The target was a bacterial aminomethyltransferase C-terminal domain-containing protein.

Target sequence: MQGVQMAGKRLPLPGTKVYVEGREVGEVSSGVFSPMLDCGIAFAFVDSSIPLGTPCTLELRGRHEPATIVSKRFLKKAKS

Starting antibody Fv, numbered sequentially along its heavy (H:) and light (L:) chains: VH: QVQLQESGPGLVKPSETLSLTCTVSGYSIAYVGYWNWIRQPFGKGLEWMGYINYNGNTNFNPSLKNRVTISRDTSKNQFSLKLSSVTAADTAVYYCARGRAAYEMDYWGQGTTVTVSS VL: DIQMTQSPSSLSASVGDRVTITCRASQDIYKFLNWYQQKPGKAPKLLIYYADYLQSGVPSRFSGSGSGTDYTFTISSLQPEDIATYFCQQARRLPLTFGGGTKLEIK

Co-folded model of the target and the binder:
């Protein structure tokens, strides 16, 4: 399980698919808006070969929104 | 509101080390984010120099990596740039910037001019 | 490294004109392309991210489009305060790289 930081403020819901270079690599397990970070954050099950810092997208309401694979440890501090 | 401000000497002699500090307010540099240095030589475009991220890990532009060091002091909420062995070609405006997810830079410092001259 | 070729390098247009600036990447960047405005003597300001998302607080006359290697930035109706140099920046791979810029002037 890894963290995901959204570029935007939309809340990623459980079941949201995670993509890298057009390939589905994972799925969101939980998400919340972080007032501290001023963006959406999530925990997701992601293919273990995907390094931290990898640009990704999440499919929200039929659109791909940009995000980054990040360490779950730092997201725990920012989870409201 | 997140604010960044560069500080450091505006004049550096050739062969010496350029040293700048970025002071961040309104957001902790230990939280998720990418803390970048970008420069703009006069008459040229923008050149990304590198970042230090929320974990303290660094990445540098390969064209500069043997001369560039980026460090941070989380207790002061500051991150710093050192560029060794400078020449006149390193004369530029230097910016610090916060990188968001997908490396877009949404907050920039005002920039500081560094002149390399004897 | 991913090279960004931005055109034109300069542009002169009248208030109310539609302005178009292009960037071409040397390889597919999967829409990881940002647009910045830099007014004289100031730092760049983020306008568009992920090719076509408008940054918060940016006027709606600014827009972006594109995919693959070809990306376009548009000002639908040029205003006097839009005098600036505009830059694209790819965010697909390190090192991050910028286009050469487009200096926009008003006649």
């Amino acid at each position: 399980m890894q963290g995901v930081q959204m570029a935007g403020k939309r809340l990623p819901l459980p079941g949201t698919k995670v993509y890298v270079e057009g390939r589905e690599v994972g799925e969101v397990s939980s998400g919340v808006f972080s007032p501290m970070l001023d963006c959406g954050i999530a925990f997701a099950f992601v293919d273990s070969s995907i390094p931290l810092g990898t640009p990704c997208t999440l499919e929200l309401r039929g659109r791909h929104e940009p995000a980054t694979i990040v360490s779950k440890r730092f997201l725990k501090k920012a989870k409201s | 509101q997140v604010q960044l401000q560069e500080s450091g000497p505006g004049l550096v002699k050739p062969s010496e080390t350029l040293s700048l500090t970025c002071t961040v307010s309104g957001y902790s540099i230990a939280y998720v984010g990418y803390w970048n240095w970008i420069r703009q030589p006069f008459g040229k475009g923008l050149e990304w120099m590198g970042y230090i991220n929320y974990n303290g890990n660094t990445n540098f532009n390969p064209s500069l990596k043997n001369r560039v060091t980026i460090s941070r002091d989380t207790s002061k909420n500051q991150f710093s740039l050192k560029l060794s062995s400078v020449t006149a070609a390193d004369t530029a405006v230097y910016y610090c910037a916060r990188g968001r997810a997908a490396y877009e830079m949404d907050y920039w410092g005002q920039g500081t001019t560094v002149t390399v001259s004897s | 490294d991913i090279q960004m070729t931005q055109s034109p390098s300069s542009l002169s247009a009248s208030v109310g004109d539609r302005v178009t600036i292009t960037c071409r990447a040397s390889q597919d960047i999967y829409k990881f392309l940002n647009w910045y405005q830099q007014k004289p003597g100031k730092a760049p300001k983020l306008l568009i991210y992920y090719a076509d998302y408008l940054q918060s607080g940016v006027p709606s006359r600014f827009s972006g489009s594109g995919s693959g290697t070809d990306y376009t930035f548009t000002i639908s109706s040029l205003q006097p305060e839009d005098i600036a140099t505009y830059f694209c920046q790819q965010a697909r791979r390190l090192p991050l790289t910028f286009g050469g810029g487009t200096k926009l002037e008003i006649k």

All the complexes were modelled, and the binding outcomes were predicted from those models rather than measured.

The first mutant was L:Y30S, in CDR-L1, where L:Tyr30 lay against Glu21 in a loop of the target. Predicted binding was much weaker, and the starting design remained the template. The mutant could not be placed reliably on the target. Serine keeps a hydroxyl but gives up the ring, so it probably lacked the reach and surface to cover the glutamate.

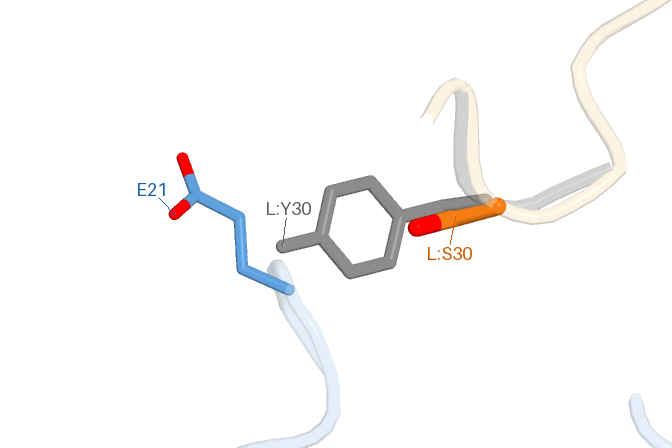
L:Y30S beside the target's Glu21, with the old side chain in gray, the new one in orange and the target in blue. Here and below, any dashes link polar atoms that lie close in one sampled model; the description keeps to bonds found in a majority of the models.

Next came H:N53D, in CDR-H2, at an asparagine with no lasting contact to the target. Predicted affinity rose, and this mutant became the template. The aspartate made no lasting contact either. The edit added a negative charge with little change of shape, but the contacts did not explain the gain.

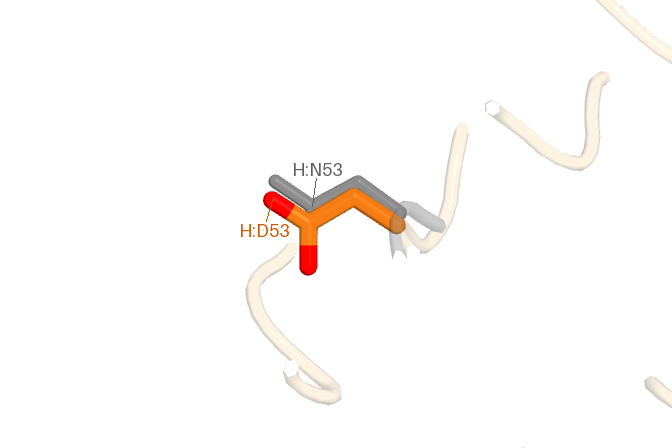
H:N53D, with no target residue near enough to be drawn.

H:A101K changed CDR-H3. H:Ala101 nestled among the target's Gln5, Met6, Ala7 and Ala67, and its backbone formed a hydrogen bond with Thr68. The result was a large predicted loss, and the edit was dropped. No dependable model of the complex emerged. A site that fitted closely around a methyl group probably had no room for a long, charged side chain.

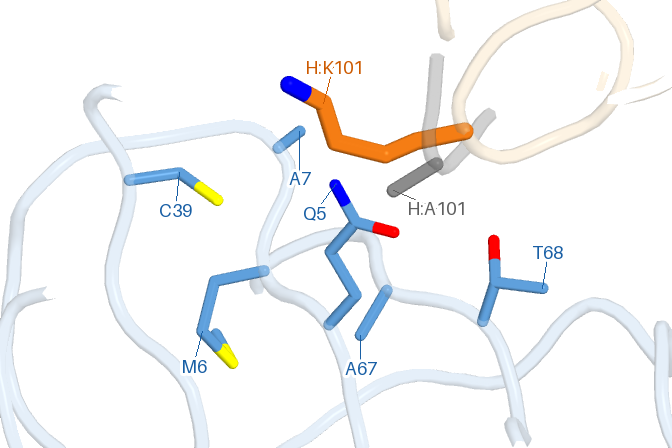
H:A101K among the target's Gln5, Met6, Ala7, Cys39, Ala67 and Thr68.

Back in CDR-H2, the edit was H:Y54S. H:Tyr54 rested on the target's Val70, in a strand, and Phe74, in a helix, and hydrogen-bonded to the backbone of Ser71 between them. Predicted affinity fell sharply, so the tyrosine stayed. Serine still touched Phe74 but lost Val70 and the hydrogen bond. Farther away, H:Tyr27 let go of the target's Leu37, and H:Ala101 of Met6 and Ala7. That spread suggested that the tyrosine helped seat the heavy chain as a whole.

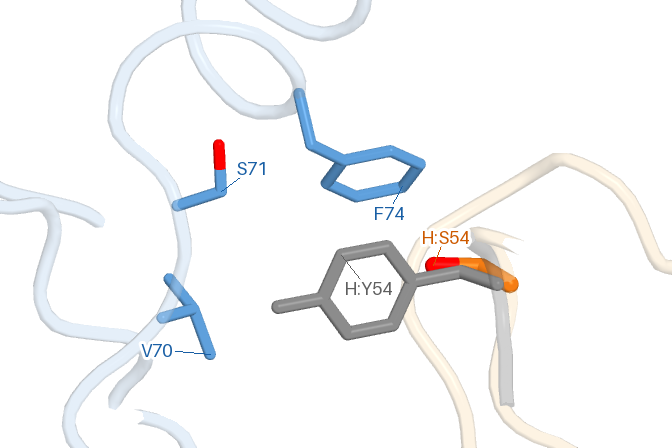
H:Y54S next to the target's Val70, Ser71 and Phe74.

The following mutant combined H:Y54L with H:R100F. The first edit replaced that same tyrosine, and the second replaced a CDR-H3 arginine that hydrogen-bonded to the backbone of the target's Leu37. This was expected to be a far weaker binder, and neither edit was kept. Its position on the target was uncertain. Neither leucine nor phenylalanine can donate a side-chain hydrogen bond, which may have mattered, but the two effects could not be separated.

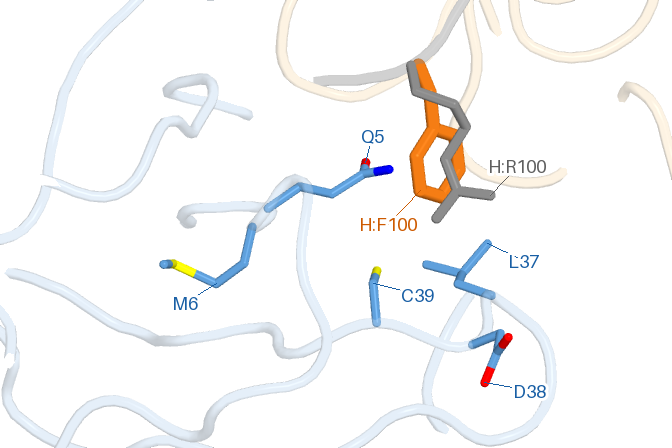
H:R100F, one edit of the pair, near the target's Gln5, Met6, Leu37, Asp38 and Cys39.

H:Y54K put a lysine in place of the ring that touched the target's Val70, Ser71 and Phe74. Predicted binding was far weaker, and the template was unchanged. The modelling gave no trustworthy contacts. Lysine is long and can donate hydrogen bonds, but a flexible, charged chain was presumably a poor substitute for a flat ring on a hydrophobic patch.

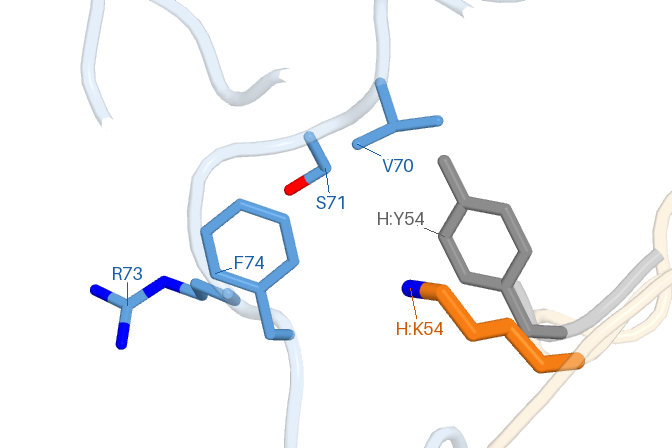
H:Y54K with the target's Val70, Ser71, Arg73 and Phe74.

H:Y54N was then paired with L:D52I. Along with the tyrosine on the target's Val70 and Phe74, this replaced a CDR-L2 aspartate that formed a salt bridge with the target's Arg63. Predicted affinity dropped steeply, and both edits were discarded. No clear binding arrangement was found. Isoleucine cannot form a salt bridge, but given the other results at H:Tyr54, losing the tyrosine could have been enough by itself.

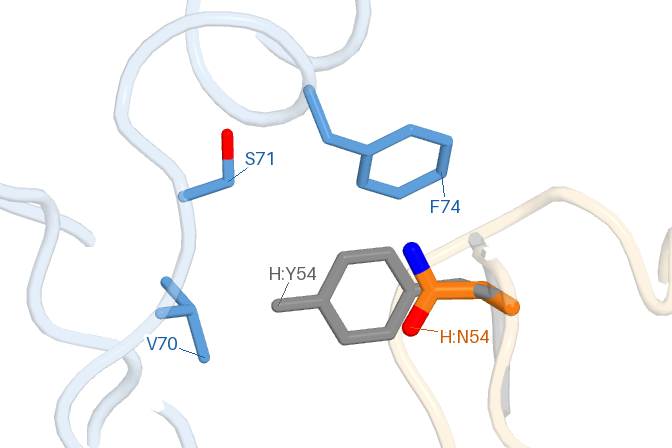
H:Y54N, one edit of the pair, beside the target's Val70, Ser71 and Phe74.

In CDR-L1, L:F32Y added a hydroxyl to a ring that lay on the target's Pro55 and Cys56. It brought a large predicted loss and was not kept. The model no longer settled on a convincing complex. The ring may have fitted so snugly that the hydroxyl either clashed or was buried without a partner.

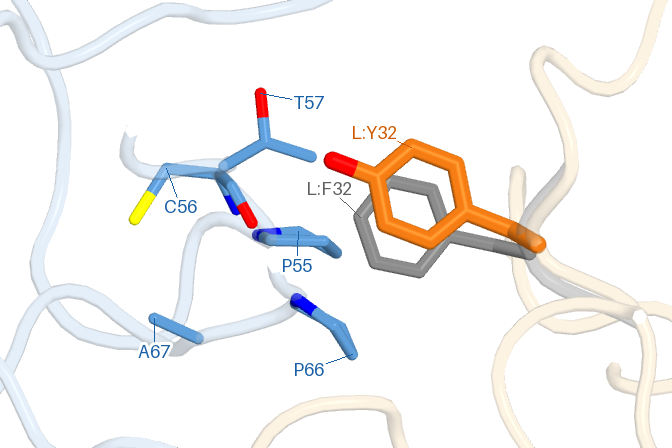
L:F32Y near the target's Pro55, Cys56, Thr57, Pro66 and Ala67.

H:A101L returned to the alanine surrounded by the target's Gln5, Met6, Ala7 and Ala67. Predicted binding was much weaker, and alanine was retained. The mutant's contacts could not be assigned with confidence. Since uncharged leucine fared badly just as lysine had, size was the likelier problem for both.

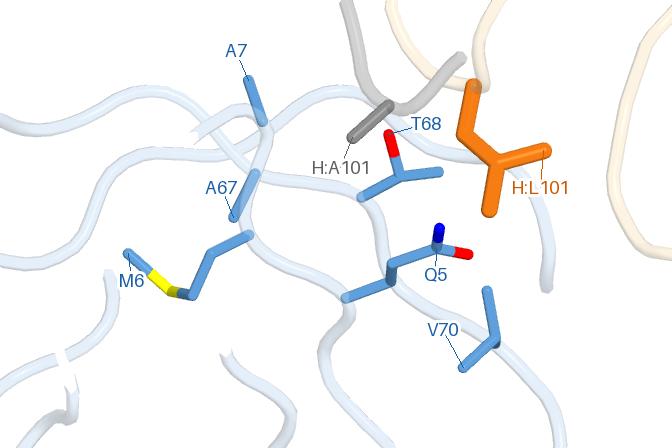
H:A101L among the target's Gln5, Met6, Ala7, Ala67, Thr68 and Val70.

H:Y54F removed only the hydroxyl from the tyrosine that lay on the target's Val70 and Phe74 and bonded to the Ser71 backbone. Predicted affinity fell a long way, and the template stood. Even with the ring present, there was no reliable placement. Read alongside the serine mutant, this suggested that the site needed both ring and hydroxyl, the ring covering the hydrophobic patch while holding the hydroxyl within reach of the backbone.

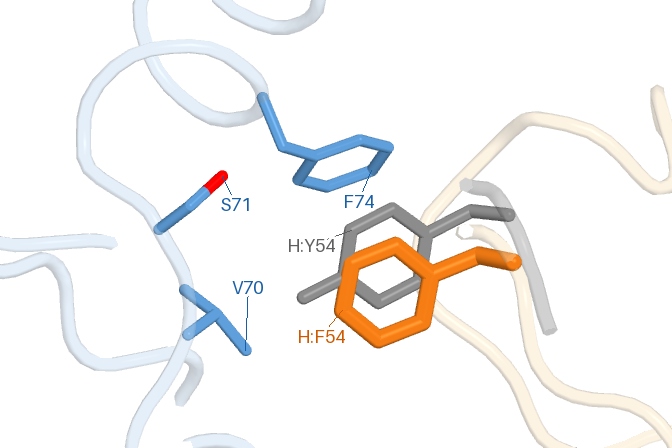
H:Y54F against the target's Val70, Ser71 and Phe74.

Another mutant joined H:Y54N to L:Y50L. Besides the heavy-chain tyrosine at the target's Val70, Ser71 and Phe74, it replaced a CDR-L2 tyrosine resting on Thr57 and Pro66. The pair was expected to be a much weaker binder and was set aside. How it would sit on the target was unresolved. Every replacement of H:Tyr54 had come with a large predicted loss, so this said little about leucine on the light chain.

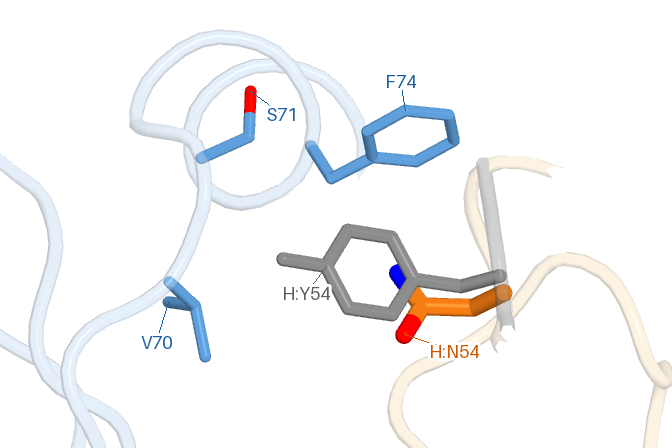
H:Y54N, laid onto the earlier design's pose, with the target's Val70, Ser71 and Phe74.

L:Y50H and L:Y53N together changed CDR-L2. L:Tyr50 covered the target's Thr57 and Pro66. L:Tyr53 lay along Arg63, Glu65 and Pro66, with hydrogen bonds to Arg63, Glu65 and the backbone of His64. The predicted loss was large, and both tyrosines stayed. No credible complex was obtained. Aromatic rings stack well on proline, and the smaller, more polar replacements probably covered this strand less well, though neither edit was tested alone.

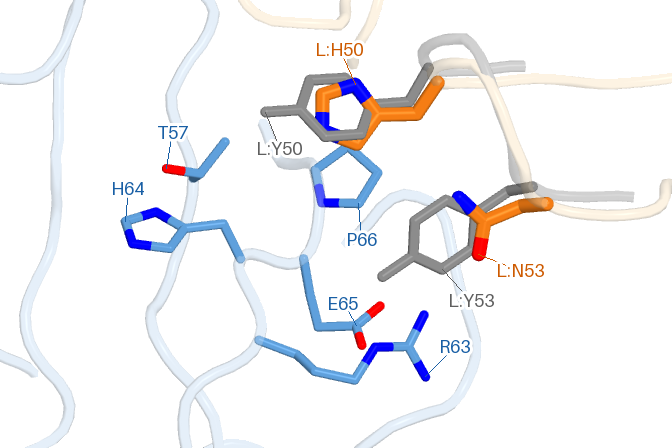
L:Y50H and L:Y53N along the target's Thr57, Arg63, His64, Glu65 and Pro66.

H:N55S shortened a CDR-H2 residue that touched the target's Phe74 and hydrogen-bonded to Arg73. Predicted binding was stronger, and the edit joined H:N53D in the template. Serine kept the contact with Phe74 but not the bond to Arg73, which was apparently dispensable. The smaller side chain may have fitted more easily beside the helix, although no new contact accounted for the gain.

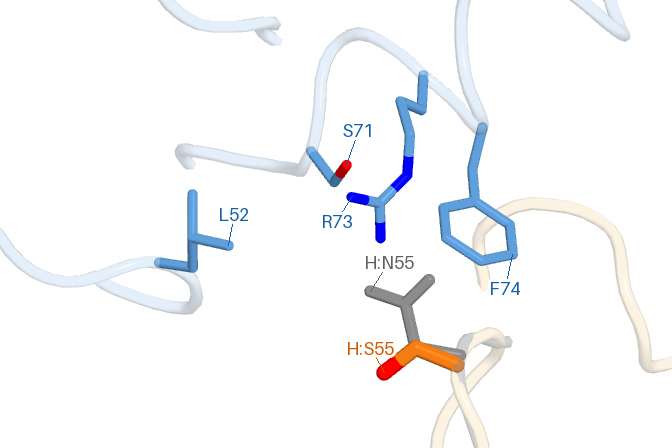
H:N55S near the target's Leu52, Ser71, Arg73 and Phe74.

In CDR-H3, H:Y103R replaced a tyrosine that lay on the target's Pro55 and hydrogen-bonded to the backbone of Gly53. Predicted affinity fell, and the edit was not carried forward. Arginine still reached Pro55 but lost the hydrogen bond. H:Ala102 gained contact with the target's Pro66, and L:Arg93 a salt bridge with Glu21, while H:Ala101 slipped away from Gln5 and Met6. The loop seemed to have shifted, and the new contacts apparently did not make up for the lost ones.

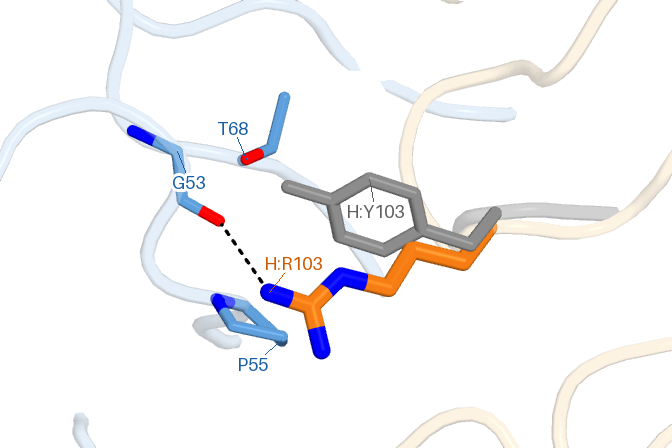
H:Y103R with the target's Gly53, Pro55 and Thr68.

H:G33N and H:E104A were made together. H:Gly33, in CDR-H1, had no persistent target contact, and H:Glu104, in CDR-H3, only grazed the target's Ala7. This was expected to be a stronger binder, and it became the template. The asparagine brushed the target's Gln5, and the alanine made no stable contact. Around them, H:Arg100 moved its hydrogen bond from the backbone of the target's Leu37 to that of Ala7, the backbone bond to Thr68 passed from H:Ala101 to H:Ala102, and L:Arg93 gained a salt bridge with Glu21. The gain may have come from CDR-H3 settling differently, but it could not be credited to either edit alone.

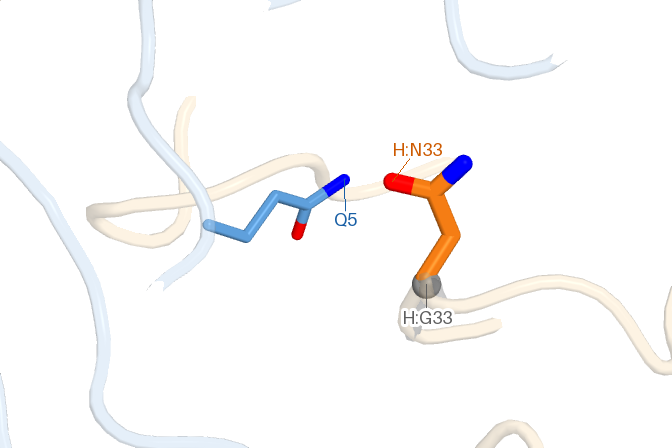
H:G33N, one edit of the pair, beside the target's Gln5.

That mutant was the best design overall, carrying H:G33N, H:N53D, H:N55S and H:E104A. Its interface was modelled with confidence, and its predicted binding was far stronger than that of the starting design.

Final sequence: VH: QVQLQESGPGLVKPSETLSLTCTVSGYSIAYVNYWNWIRQPFGKGLEWMGYIDYSGNTNFNPSLKNRVTISRDTSKNQFSLKLSSVTAADTAVYYCARGRAAYAMDYWGQGTTVTVSS VL: DIQMTQSPSSLSASVGDRVTITCRASQDIYKFLNWYQQKPGKAPKLLIYYADYLQSGVPSRFSGSGSGTDYTFTISSLQPEDIATYFCQQARRLPLTFGGGTKLEIK

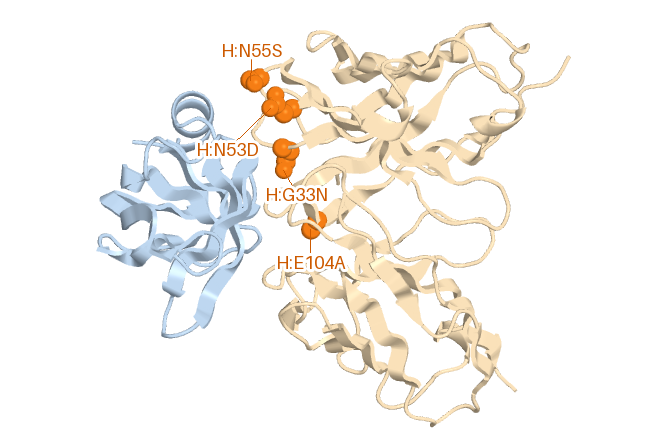
The whole final complex, with the target in pale blue, the binder in pale orange and the side chains that differ from the start as orange spheres.

For this target, the predictions favored aromatic side chains around a small residue in CDR-H3. The clearest preference was for H:Tyr54, with its ring on the target's Val70 and Phe74 and its hydrogen bond to the Ser71 backbone. They also favored the small H:Ala101 against Gln5 through Ala7, L:Phe32 on Pro55 and Cys56, L:Tyr30 on Glu21, and H:Tyr103 at Gly53 and Pro55. L:Tyr50 and L:Tyr53, around the target's Pro66, were supported only as a pair. The final model also set H:Tyr27, H:Tyr31 and H:Val32 on hydrophobic target residues and paired L:Arg92 and L:Arg93 with Glu21, though none of these was varied.

The changes to avoid, by these predictions, were replacing the tested tyrosines, enlarging H:Ala101 and adding a hydroxyl to L:Phe32. The predicted gains came at the margins, from H:Asp53, the small H:Ser55, and H:Asn33 with H:Ala104, all of which left the main aromatic contacts in place.